# Side-chain changes in a minibinder designed against isoleucine–tRNA ligase

An arginine projected from a helix on the target, with glutamates nearby and the open edge of a β-strand alongside. This site belonged to isoleucine–tRNA ligase from Eubacteriales, possibly represented by a single domain, and the binder was a 64-residue miniprotein. All structures and outcomes described here were computed, and none was measured in a laboratory.

Target sequence: MVLGPEDVLVSTGKADGFVAATDNDTIVVLDTKLTPELIDEGFVRELISKVQTMRKEAGFEVSDHIALSYDGSAKIEEIFSRFGDEILSETLGETLTKGAVGYTKDWDVNKESVTLGVEKR

Starting binder: SREERALAYARKYARILERRYGLKIEKIDRNEAYASSQVDLPPGAYRVYVFDKGRLIEFKMFIN

The predicted pose of the binder on its target:
């Protein structure tokens, strides 16, 4: 069975499930429902993205392993506590420590403050 | 290439969202888009469904 736009809207509720826009023959629907899991996924993906950016800025090779450090809000600490292994796996991190070591940078990640540090191993 | 096609799709659909919903696209990587909201959308991972010529395409948008 092929899903149509109305199937998605019914599944997610009307205004909460949200309809995005159309452009010619294309319909784009943004599902605006956020669950705790989607909020956490947002943090994990943004943190991975920031670390990958910092690897490039610091001049590391794609295959270089790193030591990753962080210092941030209580929410950031919770995310690293729960999802640290995934973050390390996606960024070739060998260690994860609290602090700011190596090439460091301050970020606003999903309205939470964090200092990240990457150091080539 | 398959990667170039995927990126072109992500750019097309992300720009539709940018124009219609006041998102500022910061980065596009594979089937993922990273954006900030100029409207009051909370940060998080958002699912995007695209219906294009009878096809259903899904990608993720991470709003900071």
């Amino acid at each position: 069975m092929v899903l149509g736009p109305e199937d998605v809207l019914v599944s997610t509720g009307k205004a909460d499930g949200f309809v995005a826009a159309t452009d010619n023959d294309t319909i784009v629907v943004l599902d605006t429902k956020l669950t705790p899991e989607l909020i956490d996924e947002g943090f994990v993906r943004e943190l991975i993205s920031k670390v990958q950016t910092m690897r490039k800025e610091a001049g590391f090779e794609v295959s270089d392993h790193i030591a990753l450090s962080y210092d941030g809000s209580a929410k950031i600490e919770e995310i690293f506590s729960r999802f640290g292994d995934e973050i390390l796996s996606e960024t070739l991190g060998e260690t994860l420590t609290k602090g700011a070591v190596g090439y460091t940078k301050d970020w606003d990640v999903n309205k939470e403050s964090v200092t990240l540090g990457v150091e080539k191993r | 290439s398959r990667e170039e096609r995927a990126l072109a799709y992500a750019r097309k659909y992300a720009r539709i969202l940018e124009r219609r919903y006041g998102l500022k696209i910061e980065k596009i990587d594979r089937n993922e888009a990273y954006a900030s909201s100029q409207v009051d959308l909370p940060p998080g991972a958002y699912r995007v469904y695209v219906f294009d010529k009878g096809r259903l395409i899904e990608f993720k948008m991470f709003i900071n």

In the starting model, the binder's third strand paired with the target strand around Ile27 and Val29. The binder's first helix lay across target Val28, while its second and fourth strands faced the helix bearing target Arg45. Each variant was made from, and compared with, the best design up to that point, called the current lead. Changes were carried forward only where stated.

## 1. Binder positions 32 and 47

Lysine in place of Glu32, together with phenylalanine in place of Arg47, was predicted to destabilize the complex severely. The variant could not be placed reliably on the target. Glu32 had formed a salt bridge with target Arg45, which lysine would be expected to repel. Arg47, in the third strand, had lain against target Leu38 and made a backbone hydrogen bond with target Asp31. Either change could have been responsible.

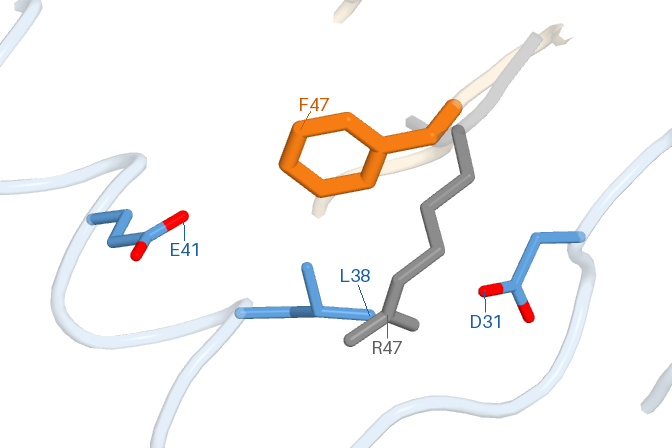
Phenylalanine in place of Arg47 near target Asp31, Leu38 and Glu41, with the old side chain gray, the new one orange and target residues blue. Dashes in these pictures mark polar contacts in a single prediction; some don't hold up in repeat predictions, and the text doesn't count them.

## 2. Binder positions 44 and 51

Serine in place of Gly44 and methionine in place of Phe51 together neither helped nor hurt predicted binding. Where glycine had only grazed the target, serine met target Leu34 and hydrogen-bonded to the backbone of target Leu38. Methionine kept the backbone bond to target Ile27 but gave up the ring's packing against target Leu3, Gly4, Pro5, Val8, Ile27 and Val29. This pair alone could not show whether the effects canceled or were both small.

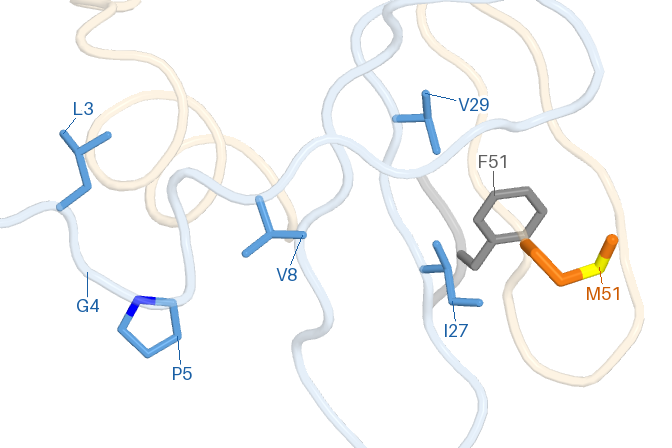
Methionine in place of Phe51, with target Leu3, Gly4, Pro5, Val8, Ile27 and Val29.

## 3. Binder position 45

Swapped into the current lead, leucine in place of Ala45 greatly impaired predicted binding. This third-strand alanine had nestled against target Leu38 and Glu41, with a backbone hydrogen bond to Leu38. Leucine lost that bond and instead met target Glu41, Gly42 and Arg45. Its branched side chain was probably too bulky for such a close approach to the target helix.

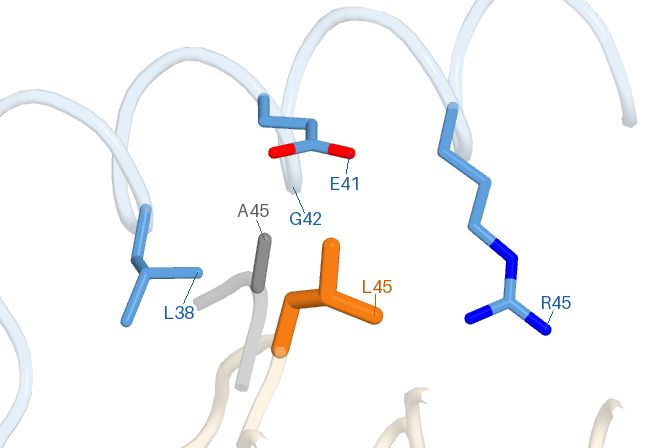
Leucine in place of Ala45, with target Leu38, Glu41, Gly42 and Arg45.

## 4. Binder position 31

For predicted binding, leucine in place of Asn31 was neutral. Neither side chain at this loop position engaged the target consistently. Binder Arg47 gained packing against target Asp31, without evident benefit.

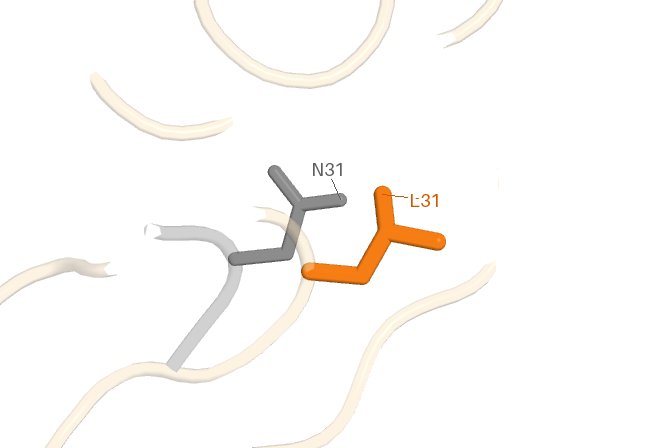
Leucine in place of Asn31, with no target residue close enough to be drawn.

## 5. Binder position 51

With methionine in place of Phe51 as the only change, the modelled interaction was about as strong as in the current lead. The ring's contacts with the target's N-terminal residues and strand were again lost, while the backbone bond to target Ile27 remained. The aromatic packing, although extensive, therefore appeared to contribute little.

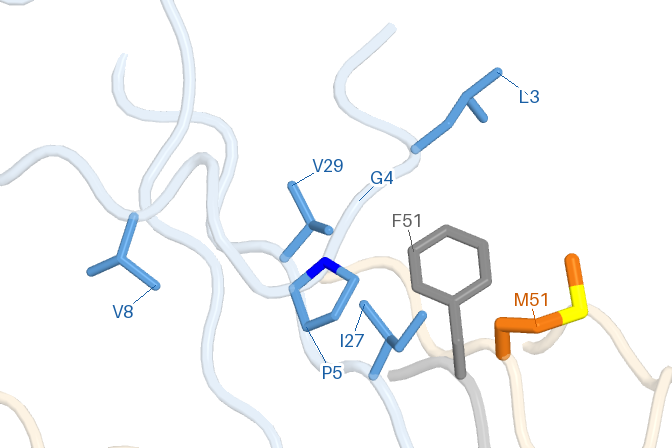
Methionine in place of Phe51, beside target Leu3, Gly4, Pro5, Val8, Ile27 and Val29.

## 6. Binder position 9

Once arginine was introduced in place of Tyr9, the predicted interaction strengthened, and this variant became the current lead. Neither residue at this first-helix position had a lasting contact with the target. However, binder Lys12, about one turn along, now rested against and hydrogen-bonded to target Thr26, while binder Lys27 lost its bond to target Ser49. The benefit was presumably indirect, perhaps through the seating of the helix or attraction to the acidic target.

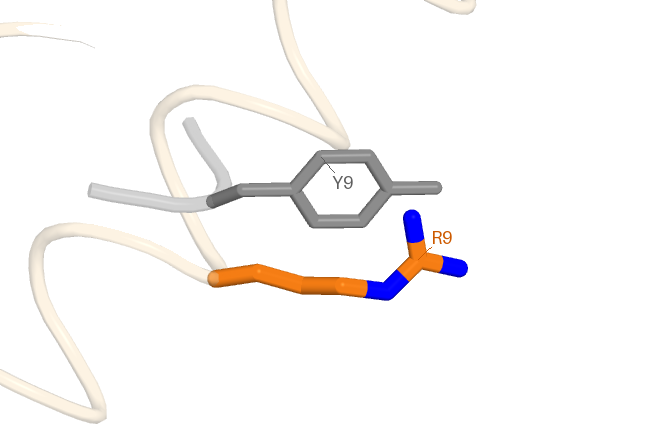
Arginine in place of Tyr9, with no target residue near enough to show.

## 7. Binder positions 15 and 51

Glutamate in place of Arg15, combined with serine in place of Phe51, was predicted to stabilize the complex, and both changes joined Arg9 in the current lead. Position 15, in the first helix, did not engage the target before or after. Serine shed the ring's contacts with target Gly4, Pro5 and Ile27 but kept the backbone bond to Ile27.

Binder Lys53 gained a backbone hydrogen bond with target Asp25, and binder Tyr49 came to rest against target Asp31. A smaller residue at position 51 may have let the strand pairing extend, but neither change was tested alone, so neither could be credited.

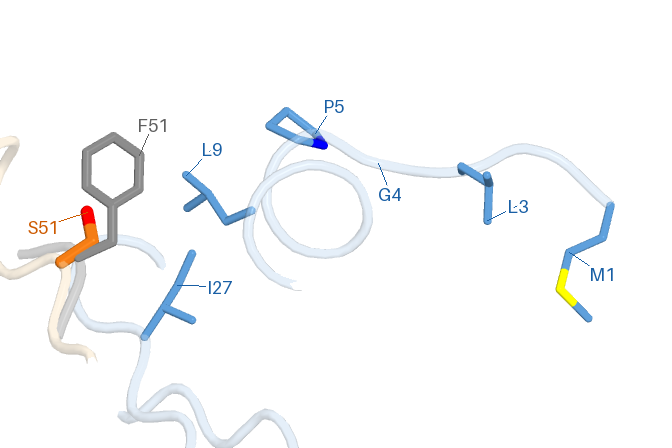
Serine in place of Phe51, with target Met1, Leu3, Gly4, Pro5, Leu9 and Ile27.

## 8. Binder position 31

Leucine in place of Asn31, evaluated in the new current lead, hurt predicted binding. The loop residue still stayed clear of the target, and the only new contact was between binder Asp52 and target Thr26, which did not explain the decline. Since the same change had been neutral in variant 4, its effect seemed to depend on the rest of the binder.

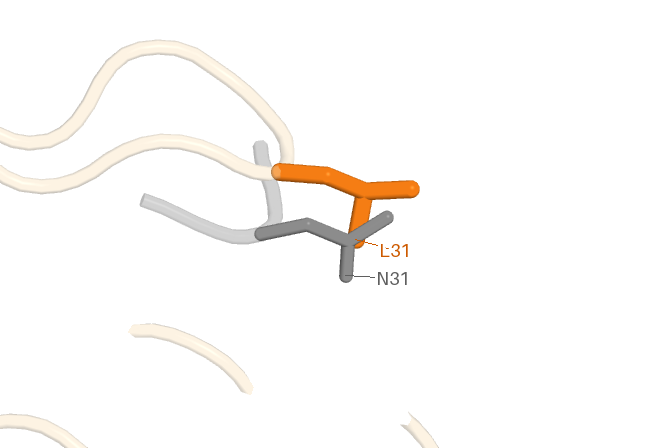
Leucine in place of Asn31, without any target residue in drawing range.

## 9. Binder positions 35 and 45

Valine in place of Ala35 and leucine in place of Ala45 together impaired modelled binding severely. Position 35, in the second strand, made no regular contact with the target. Here leucine retained alanine's contacts, including the backbone bond to target Leu38, but binder Glu32 lost its salt bridge with target Arg45, and binder Tyr21 left target Phe18 and Leu30. Strain from the larger residues may have been passed to other parts of the interface.

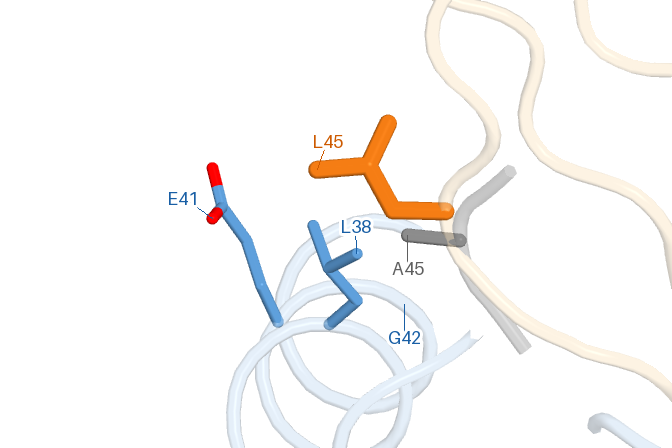
Leucine in place of Ala45, with target Leu38, Glu41 and Gly42.

## 10. Binder positions 31 and 35

Leucine in place of Asn31, paired with valine in place of Ala35, was highly detrimental to predicted binding. Neither position engaged the target directly. Nevertheless, binder Tyr21 lost its packing against target Phe18 and Leu30, and the backbone bond between binder Lys53 and target Asp25 disappeared. New contacts from binder Ile16 and Arg20 suggested that the first helix had shifted.

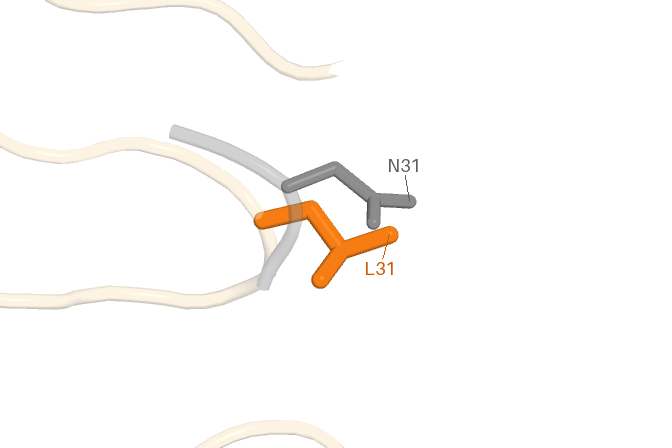
Leucine in place of Asn31, with no target residue nearby to display.

## 11. Binder position 35

When valine was put in place of Ala35 alone, the predicted interaction was undermined, though less than in either pairing. Valine, like alanine, stayed off the target, yet three binder contacts were lost: Tyr21 with target Phe18, Tyr49 with target Asp31, and Lys53 with target Asp25. The added bulk may have disturbed the binder's own packing, although the contacts did not establish this.

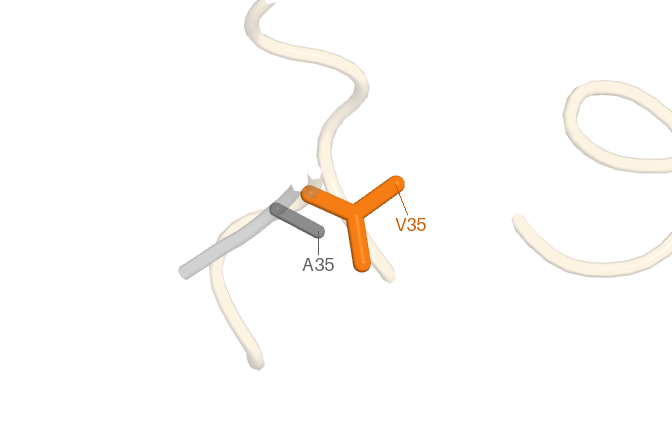
Valine in place of Ala35, with no target residue close enough to appear.

## 12. Binder position 45

Once leucine alone was introduced in place of Ala45 in the current lead, the modelled interaction weakened sharply. Leucine touched target Leu38 and Glu41 and reached on to Gly42 and Arg45, but the backbone bond to Leu38 was absent. Binder Lys12 also parted from target Thr26. As in variant 3, the space seemed too tight for the larger side chain.

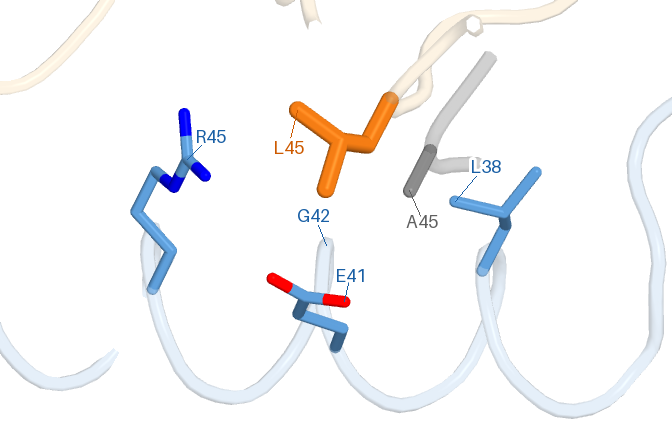
Leucine in place of Ala45, beside target Leu38, Glu41, Gly42 and Arg45.

## 13. Binder positions 36 and 45

Isoleucine in place of Ser36, with leucine in place of Ala45, was predicted to destabilize the complex greatly. Position 36, in the second strand, remained apart from the target. Leucine again met target Glu41, Gly42 and Arg45 without bonding to Leu38, and binder Tyr34 lost its packing against target Arg45. Because leucine alone had been enough for a large decline, the effect of isoleucine remained unknown.

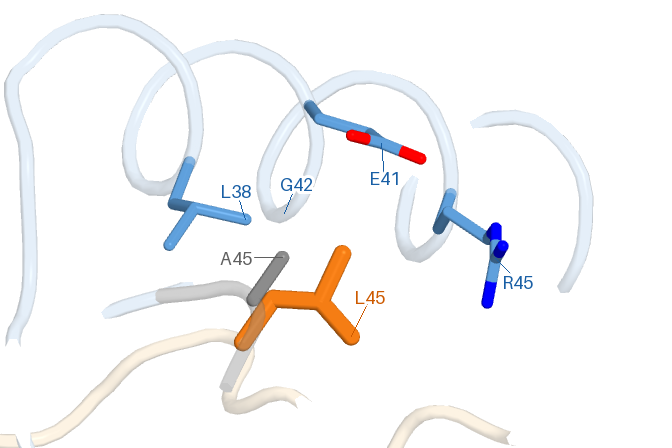
Leucine in place of Ala45, shown against target Leu38, Glu41, Gly42 and Arg45.

## 14. Binder positions 62 and 64

Glutamate in place of Phe62 and lysine in place of Asn64 together hurt predicted binding badly, leaving no dependable model of the complex. Phe62, in the fourth strand, had covered target Glu41 and Arg45. The terminal Asn64 had lain against target Glu46 and hydrogen-bonded to the backbone of target Asp108 and Asn110. Glutamate would put a negative charge near target Glu41, and lysine lacks asparagine's compact amide, but their separate costs were not resolved.

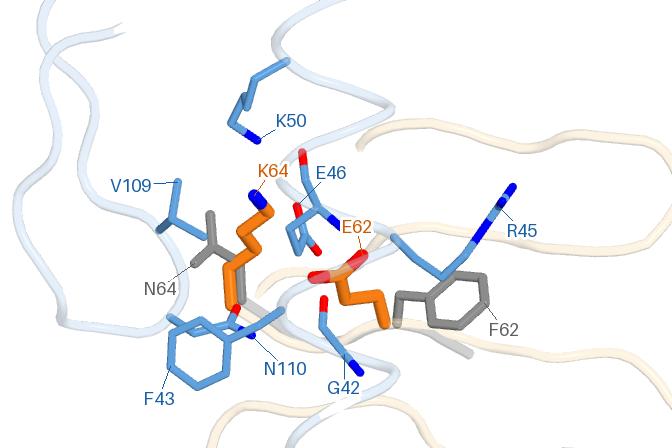
Glutamate in place of Phe62 and lysine in place of Asn64, overlaid on the earlier design's pose, with target residues including Arg45, Glu46, Val109 and Asn110.

## 15. Binder position 7

Arginine in place of Leu7 did not appreciably alter predicted binding. Neither residue at this first-helix position maintained contact with the target. Binder Arg19 gained a salt bridge with target Asp23, and binder Ile16 reached target Asp23 and Thr26, while binder Lys12 left target Thr26 and binder Tyr21 left target Phe18. The helix appeared able to trade these contacts at little net cost.

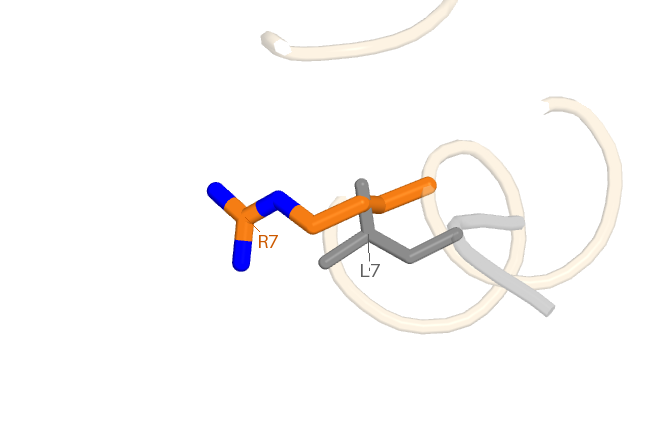
Arginine in place of Leu7, with no target residue within drawing distance.

## 16. Binder positions 16 and 21

For predicted binding, leucine in place of Ile16 with glutamate in place of Tyr21 was strongly detrimental. In the first helix, leucine kept isoleucine's contact with target Val28 and exchanged target Thr22 for Asp23 and Thr26. Tyr21 had lain against target Phe18 and Leu30 and hydrogen-bonded to the Phe18 backbone, whereas glutamate met only target Val19. Replacing a ring with a charge at this nonpolar patch was the likelier cause, though it was not isolated.

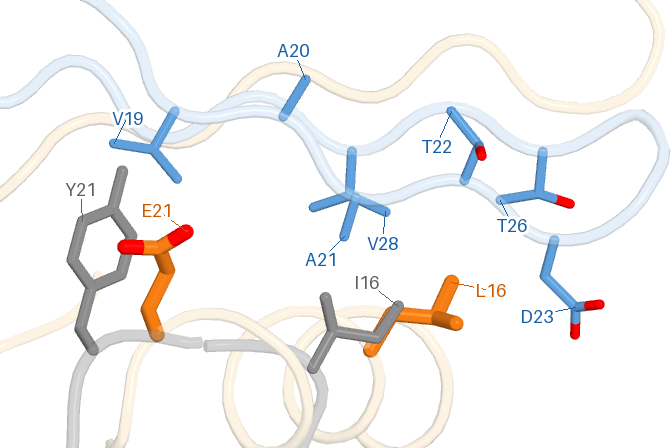
Leucine in place of Ile16 and glutamate in place of Tyr21, with target residues including Val19, Thr22, Asp23, Thr26 and Val28.

## 17. Binder position 38

With lysine in place of Gln38, the computed interaction was preserved at about the level of the current lead. This loop position engaged the target in neither form, which probably explained why the added charge mattered little.

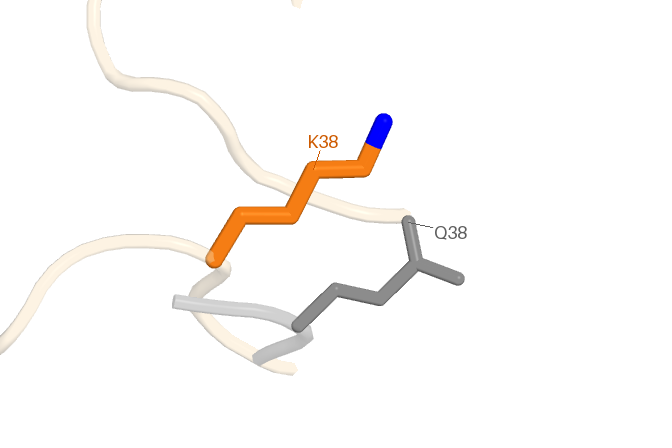
Lysine in place of Gln38, with no target residue near enough to be drawn.

## 18. Binder position 16

Once alanine was introduced in place of Ile16, the predicted interaction persisted essentially unaltered. Isoleucine had rested against target Thr22 and Val28, whereas alanine only brushed Val28. Binder Tyr13 gained contact with Val28 and may have compensated.

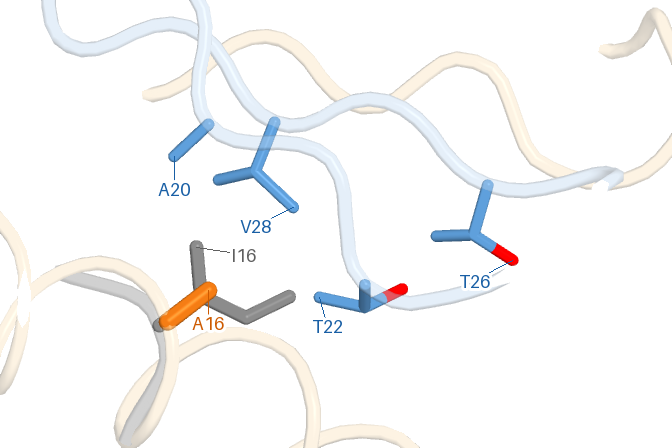
Alanine in place of Ile16, with target Ala20, Thr22, Thr26 and Val28.

## The final design and the preferences of the site

The best design overall was variant 7, with arginine in place of Tyr9, glutamate in place of Arg15 and serine in place of Phe51. It was predicted to bind far better than the starting binder, and its interface was modelled with confidence.

Final binder: SREERALARARKYAEILERRYGLKIEKIDRNEAYASSQVDLPPGAYRVYVSDKGRLIEFKMFIN

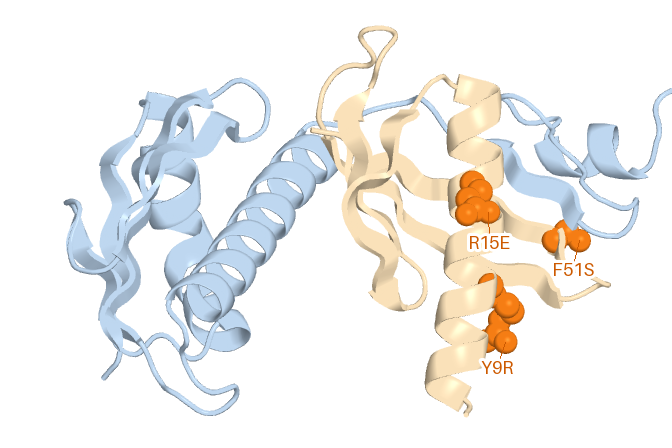
The whole final complex, with the target pale blue, the binder pale orange and the side chains that differ from the start as orange spheres.

The predictions favored a binder built on backbone pairing, in which binder Arg47, Tyr49, Ser51 and Lys53 bonded to target Asp31, Val29, Ile27 and Asp25, respectively. Position 51 did not need a large hydrophobic side chain. Position 45 favored a small one, with alanine fitting against target Leu38 and Glu41. Beside the strand, binder Leu17 and Val50 covered target Val28, and binder Tyr46 covered target Leu30, Thr32 and Leu34, although these positions were never varied.

Tests of paired changes supported, less directly, an acidic residue at position 32 facing target Arg45, arginine at 47, aromatic rings at 21 and 62, and asparagine at 64 to bond with the target's loop backbone. Positions 7, 16 and 38 tolerated the single changes tried.

The predictions argued against leucine at position 45, valine at 35 and, in the final background, leucine at 31. They also disfavored the pairs that reversed the charge opposite target Arg45 or put glutamate in place of Tyr21 or Phe62. Additional contacts alone were a poor guide to predicted binding, and residues away from the interface could shift it in either direction.